The binder covers a largely hydrophobic surface of a DUF2867 domain-containing protein from Gammaproteobacteria, formed mostly by helices and bordered by a few basic side chains. The binder itself is a 63-residue minibinder with two helices. All structures and binding effects described here are computed, not measured.

Target sequence: MSGFKLFRVSAVSIPANDYLGQRAARPYFRDALAAPVSNKSFTPGQLQNAIFTVMPLWVQALMALRNRIVGVLGFEVGRTFTDDRSAFPPRDLQVGDAVAFMHVIHADANEVVSFTEDKHMQFYLSVSKQDEQVVVSTMVNLKTLTGRLYMAMIKPFHWLIARVVIHNAVKDGRI

Starting binder sequence: SEEEEELFEILADASRSTFELIQLLIENPDEDEDDLLEIADRSMGEIYEKMKRSYEEVQRRYQ

Modelled complex:
Amino acid sequence: MSGFKLFRVSAVSIPANDYLGQRAARPYFRDALAAPVSNKSFTPGQLQNAIFTVMPLWVQALMALRNRIVGVLGFEVGRTFTDDRSAFPPRDLQVGDAVAFMHVIHADANEVVSFTEDKHMQFYLSVSKQDEQVVVSTMVNLKTLTGRLYMAMIKPFHWLIARVVIHNAVKDGRI
Amino acid sequence: SEEEEELFEILADASRSTFELIQLLIENPDEDEDDLLEIADRSMGEIYEKMKRSYEEVQRRYQ
């Protein structure tokens, strides 16, 4: 639902023909979440790192447990985001850089896109600058029935984690 | 496999609990932002601990 706000994060309309939209393959999941930005000189890569390098302990614990569980089921298991409050200003990102379990496939003045793929899904994370806000968008192309079932189960986790993590970045002044 | 099915059930149960938490948060939009965050943090901690206990039980059965 476009415009719904919880915490300091608002769901926004999803354009059909942006970078992610051009790469969508049905069936897929997609969202777009907007939050205000104070550090207007940060690049999209700096914004991504500022948002995702600080996470609540329960998020970190949950990601570690998720990796143990889903590794048996054949999903990607890899590095999670690392809590590093000492990195300020946040490091920029360039095409080819590793970011947690993903790697950067696109970076320009307005948008950075990270990507990974396994046998069940293709995963995209986009962070874009729009005026005085950042838009964080996740897209998942679902390659198998198992991937579709898994995505359905993790949607509530994704909904909450994304909002809490972005909100905390706003509240902390990291963006 | 039976192990894989039990692991899937752990995820499904946690997903249902998280969905119920989200409904609570959405239905209380006028509550103080910090209070809602505290509820979310506490509830997710409880969900995590239940998942962890369930996972450890599965590990013991299928080690």

Binder helix 1 runs from target Val72 and Leu73, past Met153 and Pro156, to Trp159. Helix 2 runs back from target Lys171, past Trp58, to Leu65 and Ile69. Substitutions are always in the binder, and each variant is compared with the parent sequence, the best design up to that point.

The first variant combines Phe8Ile, Thr18Tyr, Phe19Asp and Tyr48Gln. Phe8 rests on target Leu149 and Met153, Thr18 and Phe19 on Pro156, and Tyr48 on Ala61, Leu62 and Leu65. Next to the parent sequence, the variant is predicted to bind far worse. It has no reliable placement, so the cause cannot be localized.

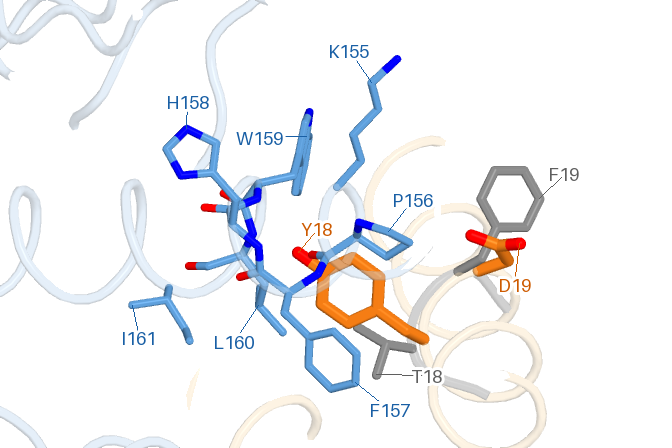
Thr18Tyr and Phe19Asp superimposed on the parent pose near target Pro156 and Phe157, with old side chains gray, new ones orange and target residues blue. The close-ups each come from a single predicted structure, whose polar contacts are dashed; the text follows the consensus of the predictions, so the two can differ.

Phe8Arg and Thr18Asn replace the ring on target Leu149 and Met153 and the threonine on Pro156 and Phe157. Set against the parent sequence, this variant is a much weaker predicted binder. Asn18 hydrogen-bonds to the Pro156 backbone, but Arg8 only grazes Thr146 and Met153. A charged side chain probably suits this greasy patch poorly, although Asn18 may share the blame.

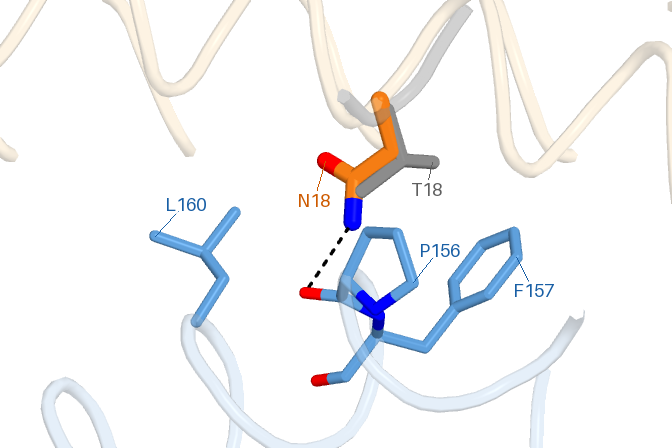
Thr18Asn beside target Pro156, Phe157 and Leu160.

Ala14Gly and Ser15Gly remove a methyl group against target Phe157 and a hydrogen bond to the Met153 backbone. The variant is modelled to engage the target more strongly than the parent sequence does, and both substitutions are carried forward. The glycines make little contact, but binder Leu7 gains target Ile69, Leu11 gains Tyr150 and Ile22 gains Leu160. Glycine usually destabilizes a helix, yet here it may let the helix settle closer.

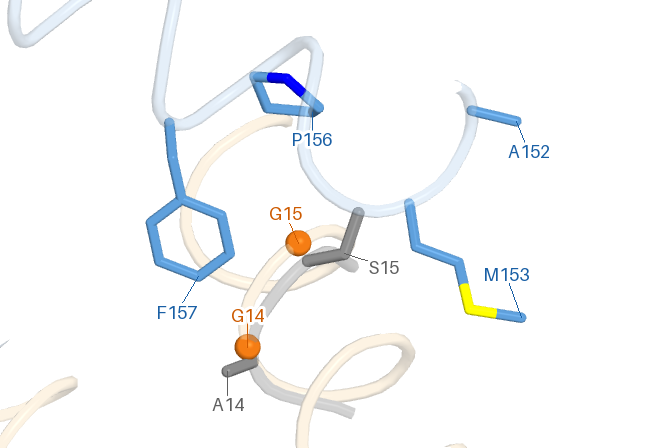
Ala14Gly and Ser15Gly facing target Met153, Pro156 and Phe157.

Leu25Lys changes a residue that brushes target Leu6 and Leu160, while Tyr48Leu replaces the ring on Ala61, Leu62 and Leu65. The variant is predicted to bind about as well as the parent sequence, which is kept. However, the binder sits differently, with Leu48 on target Pro156 and Trp159 and Lys25 making no lasting contact. The tie therefore does not show that leucine can fill the tyrosine's site.

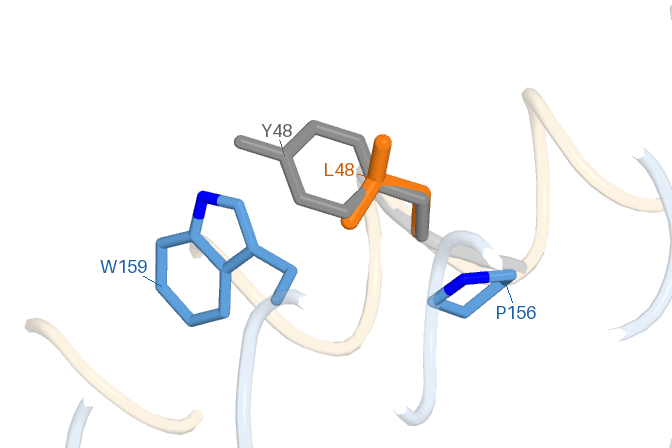
Tyr48Leu near target Pro156 and Trp159, with the parent superimposed on the variant's pose.

Leu25Met and Tyr48Gln alter the same marginal leucine and the same ring beside target Leu62. This variant is a much weaker predicted binder than the parent sequence. The pose again shifts, putting Met25 on target Met153 and Gln48 on Pro156 and Trp159. Polar glutamine may suit that surface less well than leucine does.

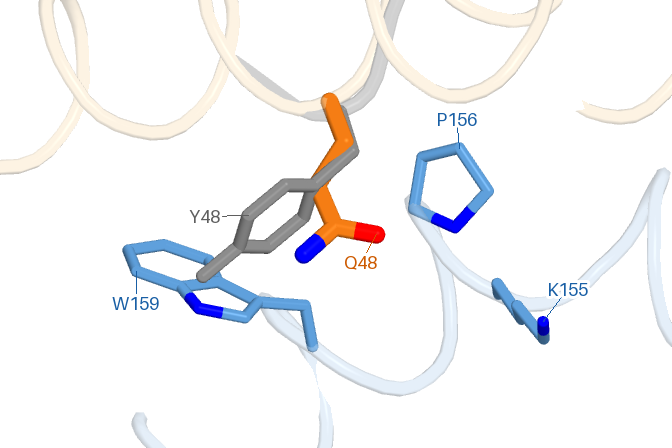
Tyr48Gln near target Pro156 and Trp159, with the parent superimposed on the variant's pose.

Glu4Tyr, Thr18Leu, Tyr48Trp and Tyr55Trp enlarge residues lying on target Leu73, Pro156, Leu62 and Arg68, respectively. Modelled engagement is far weaker than for the parent sequence. No dependable pose emerges, and the added bulk may be more than these contacts can accommodate.

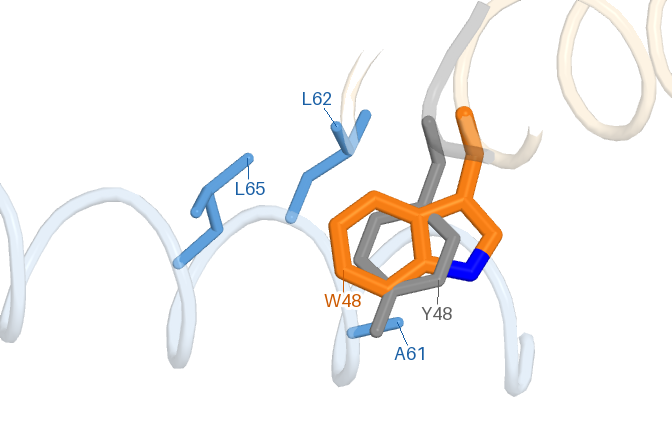
Tyr48Trp beside target Ala61, Leu62 and Leu65.

Another variant carries Leu11Gln, Leu36Asp, Tyr48His and Lys52Met. Leu11 nestles against target Ile69, Tyr150 and Met153 and Tyr48 against Leu62 and Leu65, while Leu36 and Lys52 are peripheral. Next to the parent sequence, it is expected to bind far worse. Its placement is uncertain, and greater polarity at positions 11 and 48 is a plausible cause.

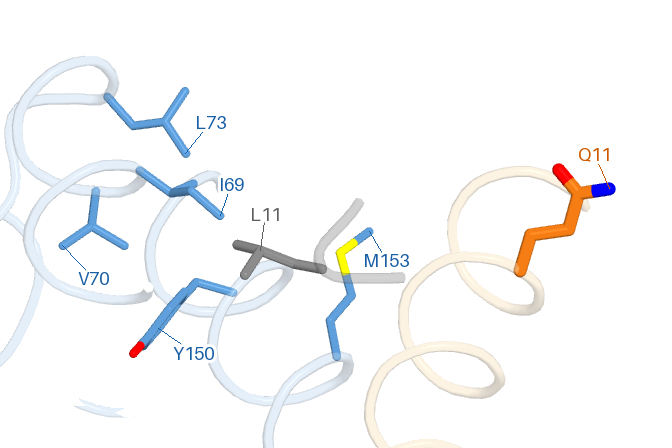
Leu11Gln superimposed on the parent pose among target Ile69, Tyr150 and Met153.

Glu4Gln, Phe8Ile, Leu36Ile and Leu37Ile come together. Glu4 touches target Leu73, Phe8 spans Leu73, Tyr150 and Met153, Leu36 skims Phe7, and Leu37 meets Phe7 and His167. The variant is a roughly equivalent predicted binder, so the parent sequence stays. Gln4 keeps Leu73, Ile8 keeps Leu73 and Met153, Ile36 brushes Leu6, and Ile37 meets Val164 and His167. Retaining hydrophobic side chains probably preserves enough packing.

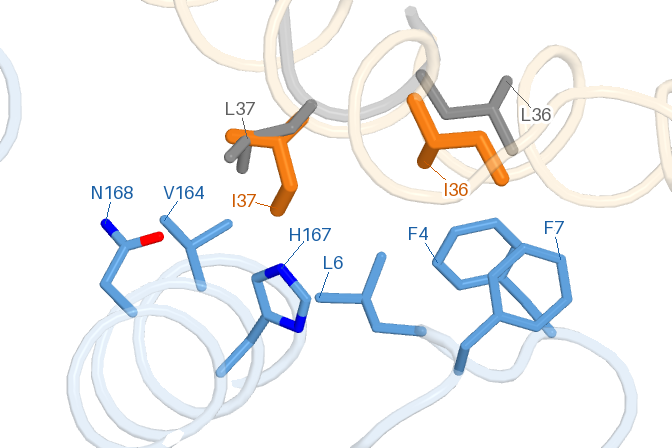
Leu36Ile and Leu37Ile near target Leu6, Phe7, Val164 and His167.

Leu11Ala and Ala12Lys change the leucine on target Ile69, Tyr150 and Met153 and its neighbor on Met153. The variant is predicted to engage the target far less strongly than the parent sequence does. Both new residues touch Met153, but Ala11 reaches neither Ile69 nor Tyr150. That lost packing is the likeliest explanation, though the lysine may contribute.

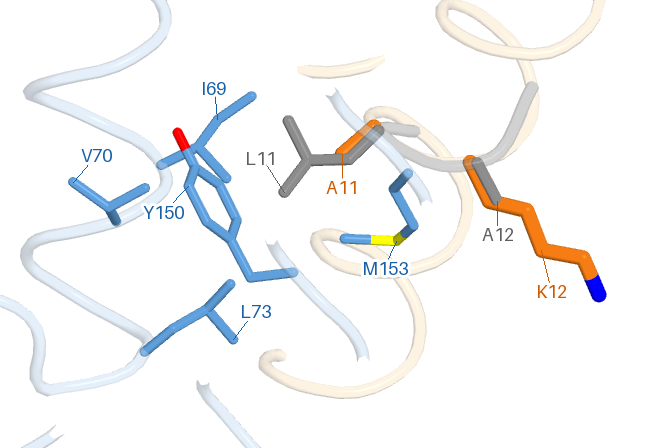
Leu11Ala and Ala12Lys near target Ile69, Tyr150 and Met153.

Glu3Val and Glu4Asp, at residues near target Val72 and Leu73, accompany Met44Tyr and Tyr48Lys. Met44 lies among target Trp58, Phe157 and Leu160, and Tyr48 covers Leu62 and Leu65. Predicted binding is far worse than for the parent sequence. With no trustworthy pose, crowding at position 44 and charge at 48 are only possible explanations.

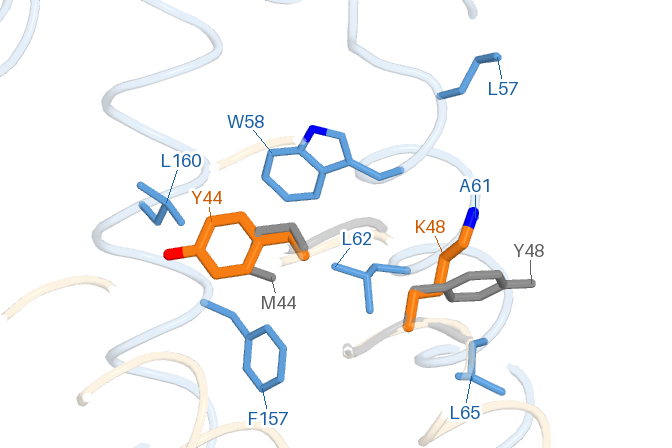
Met44Tyr and Tyr48Lys superimposed on the parent pose near target Trp58, Leu62 and Phe157.

The next variant has Glu3Leu, Phe19Asp, Pro29Lys and Glu57Lys. Glu3 grazes target Val72 and Phe19 rests on Pro156, while Pro29, in the loop, and Glu57 have no consistent partner. It is a stronger predicted binder than the parent sequence, and all four substitutions are carried forward. Asp19 still touches Pro156, Lys29 reaches target Phe4, and Leu3 and Lys57 make no lasting contact. The loop contact may help, as may reduced negative charge, but neither effect is isolated.

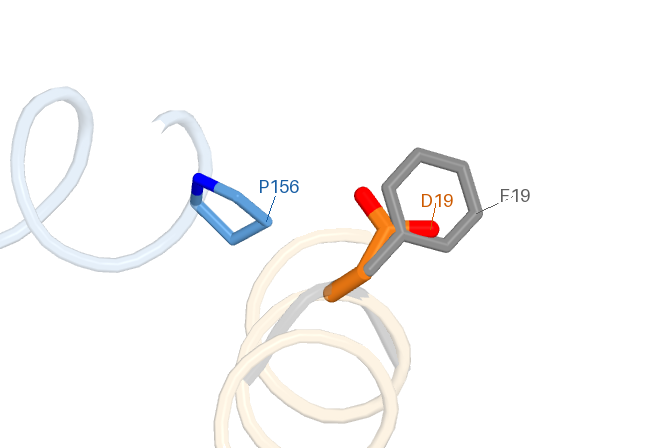
Phe19Asp beside target Pro156.

Phe8Ala, Asp34Gln, Leu37Arg and Asp41Glu affect both helices. Phe8 now sits among target Leu73, Thr146, Leu149, Tyr150 and Met153. Asp34 forms a salt bridge with Lys171, Leu37 meets Phe7, Val164 and His167, and Asp41 hydrogen-bonds to Trp58. The variant is modelled to engage the target far less strongly than the parent sequence does. It finds no convincing pose, perhaps because hydrophobic packing and charge pairing are disrupted together.

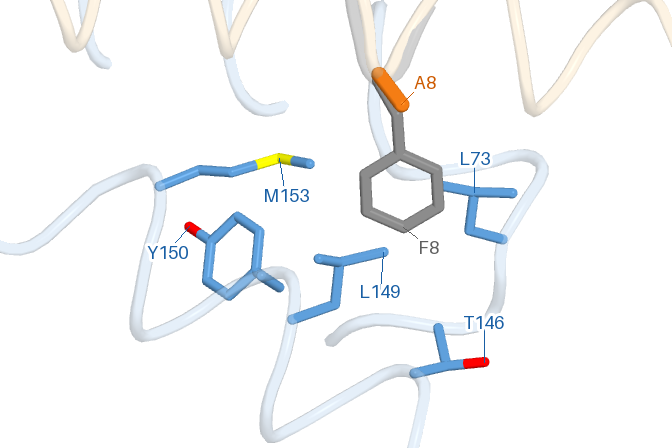
Phe8Ala superimposed on the parent pose near target Leu73, Tyr150 and Met153.

Ile10Arg, at a residue skimming target Ile69, joins Tyr48Asp, Met51Phe and Tyr55Phe, at residues that together cover Leu62, Leu65, Arg68 and Ile69. Next to the parent sequence, the variant is predicted to bind far worse. Its position is unresolved, but a carboxylate facing the target's leucines is a reasonable suspect.

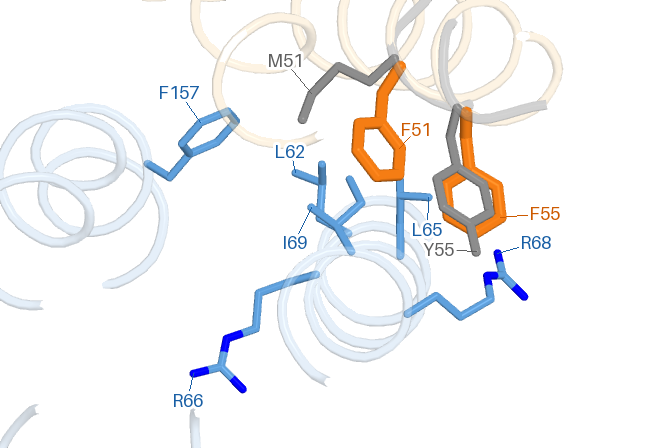
Met51Phe and Tyr55Phe superimposed on the parent pose near target Leu62, Leu65 and Arg68.

Leu25Asp and Leu36Lys put charges where Leu25 brushes target Leu6 and Leu160 and Leu36 brushes Phe7. The variant is a much weaker predicted binder than the parent sequence. Both positions remain marginal and binder Glu33 gains target Phe7, but Ile26 loses Trp159 and Lys29 loses Phe4. The leucines may support this end of the binder, though the contacts hardly explain so large a drop.

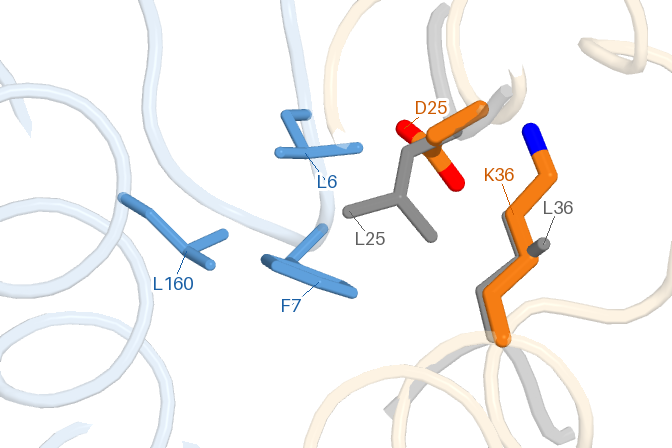
Leu25Asp and Leu36Lys near target Leu6, Phe7 and Leu160.

Leu7Phe, Leu25Ile, Leu37Ala and Tyr48Asn follow. Leu7 lies on target Ile69 and Val72, Leu25 near Leu6, Leu37 on Phe7, Val164 and His167, and Tyr48 on Leu62 and Leu65. Computed engagement is far weaker than for the parent sequence. No pose is well supported, possibly because shortening residues 37 and 48 strips packing from helix 2.

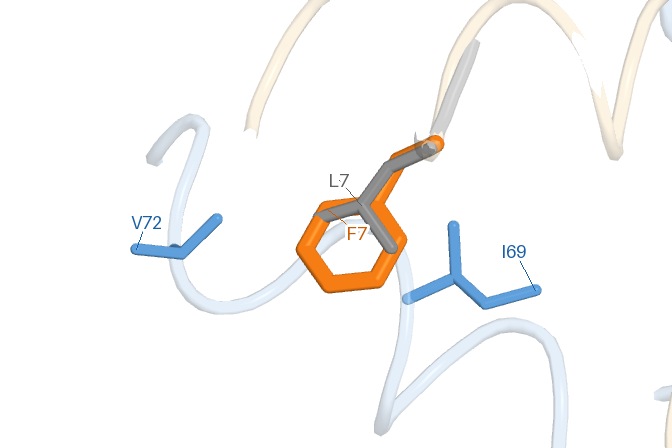
Leu7Phe superimposed on the parent pose beside target Ile69 and Val72.

Gly15Leu and Ile22Val are combined with Met51Tyr and Tyr55Leu. Gly15 lies close to target Met153, Pro156 and Phe157, Ile22 contacts Pro156, Trp159 and Leu160, and Met51 and Tyr55 flank Leu65. The variant is expected to bind far worse than the parent sequence. It cannot be placed reliably, and leucine at position 15 may block the close approach that glycine seems to allow.

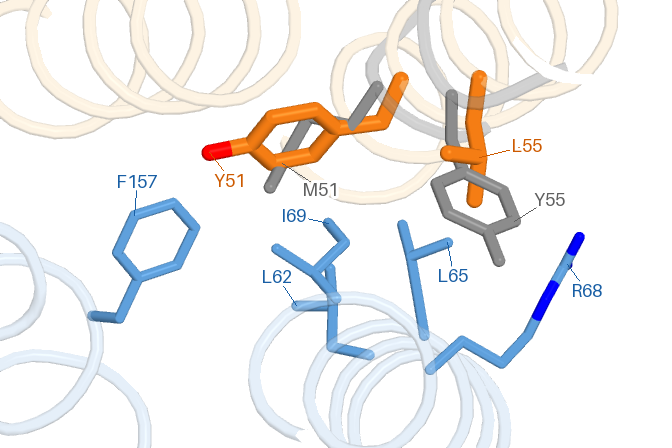
Met51Tyr and Tyr55Leu near target Leu62, Leu65 and Arg68.

Glu6Asp and Leu24Tyr, at residues without regular target contact, come with Asp19Phe, beside target Pro156, and Gly45Thr, at the edge of Trp58. The variant is a roughly equivalent predicted binder, and the parent sequence is retained. Contacts at these positions are unchanged, although binder Asp41 loses its hydrogen bond to Trp58. Position 19 appears to accept either a ring or an acid.

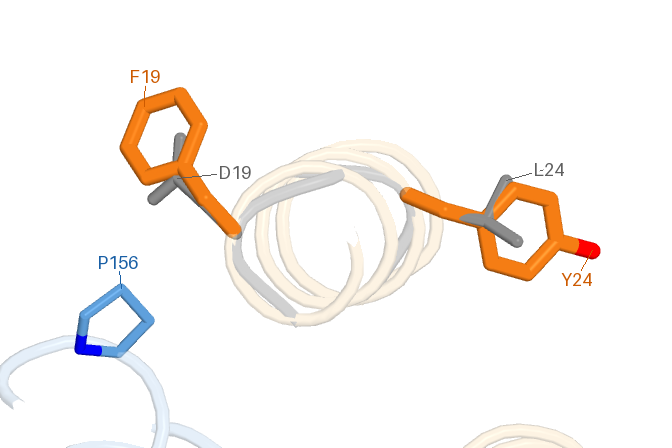
Asp19Phe and Leu24Tyr, with target Pro156.

Ile22Val and Tyr48Gly trim the isoleucine on target Pro156, Trp159 and Leu160 and the ring on Ala61, Leu62 and Leu65. The variant is predicted to engage the target far less strongly than the parent sequence does. Val22 keeps only Trp159, Gly48 scarcely reaches the leucines, and binder Phe8 loses target Tyr150. New contacts around target Phe7 and Arg8 apparently fail to offset the lost hydrophobic packing.

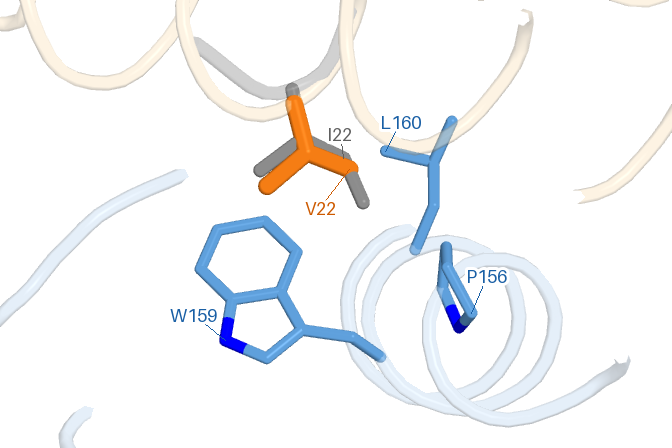
Ile22Val beside target Pro156, Trp159 and Leu160.

The best design overall carries Glu3Leu, Ala14Gly, Ser15Gly, Phe19Asp, Pro29Lys and Glu57Lys. It is predicted to bind far better than the starting design, with a confidently modelled interface.

Final binder sequence: SELEEELFEILADGGRSTDELIQLLIENKDEDEDDLLEIADRSMGEIYEKMKRSYEKVQRRYQ

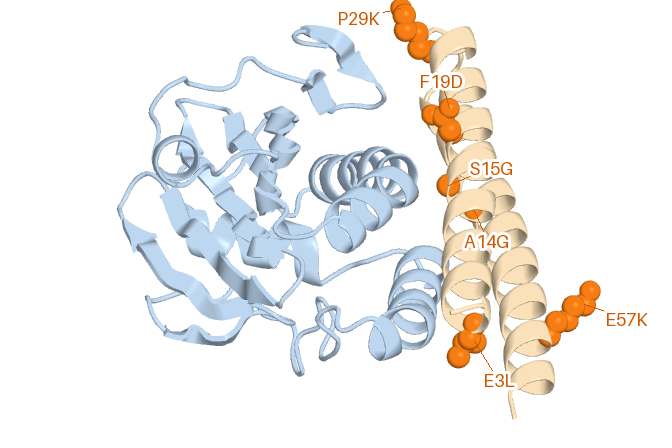
The final complex, with the target pale blue, the binder pale orange and side chains that differ from the start as orange spheres.

The predictions favor continuous hydrophobic coverage of this target, though the role of each position is inferred from combined substitutions. On helix 1, binder Leu7, Phe8 and Leu11 cover the patch around target Ile69, Leu73, Tyr150 and Met153, and isoleucine appears acceptable at position 8. Glycines at 14 and 15 are favored as a pair opposite Met153 and Phe157, followed by compact Thr18 on Pro156 and by Ile22 and Ile26 against Trp159.

On helix 2, the favored arrangement has leucine or isoleucine at 37, Met44 beside target Trp58, and Tyr48, Met51 and Tyr55 along Leu65. Tyr48 is best kept, since every variant replacing it either falls far behind or binds in a different predicted pose. Charged residues suit the rim, where binder Glu33 and Asp34 pair with target Arg8 and Lys171 and Lys29 meets Phe4. The predictions argue against cutting back the hydrophobic side chains, making them polar or charged, enlarging several contacts at once, or charging positions 25 and 36 together.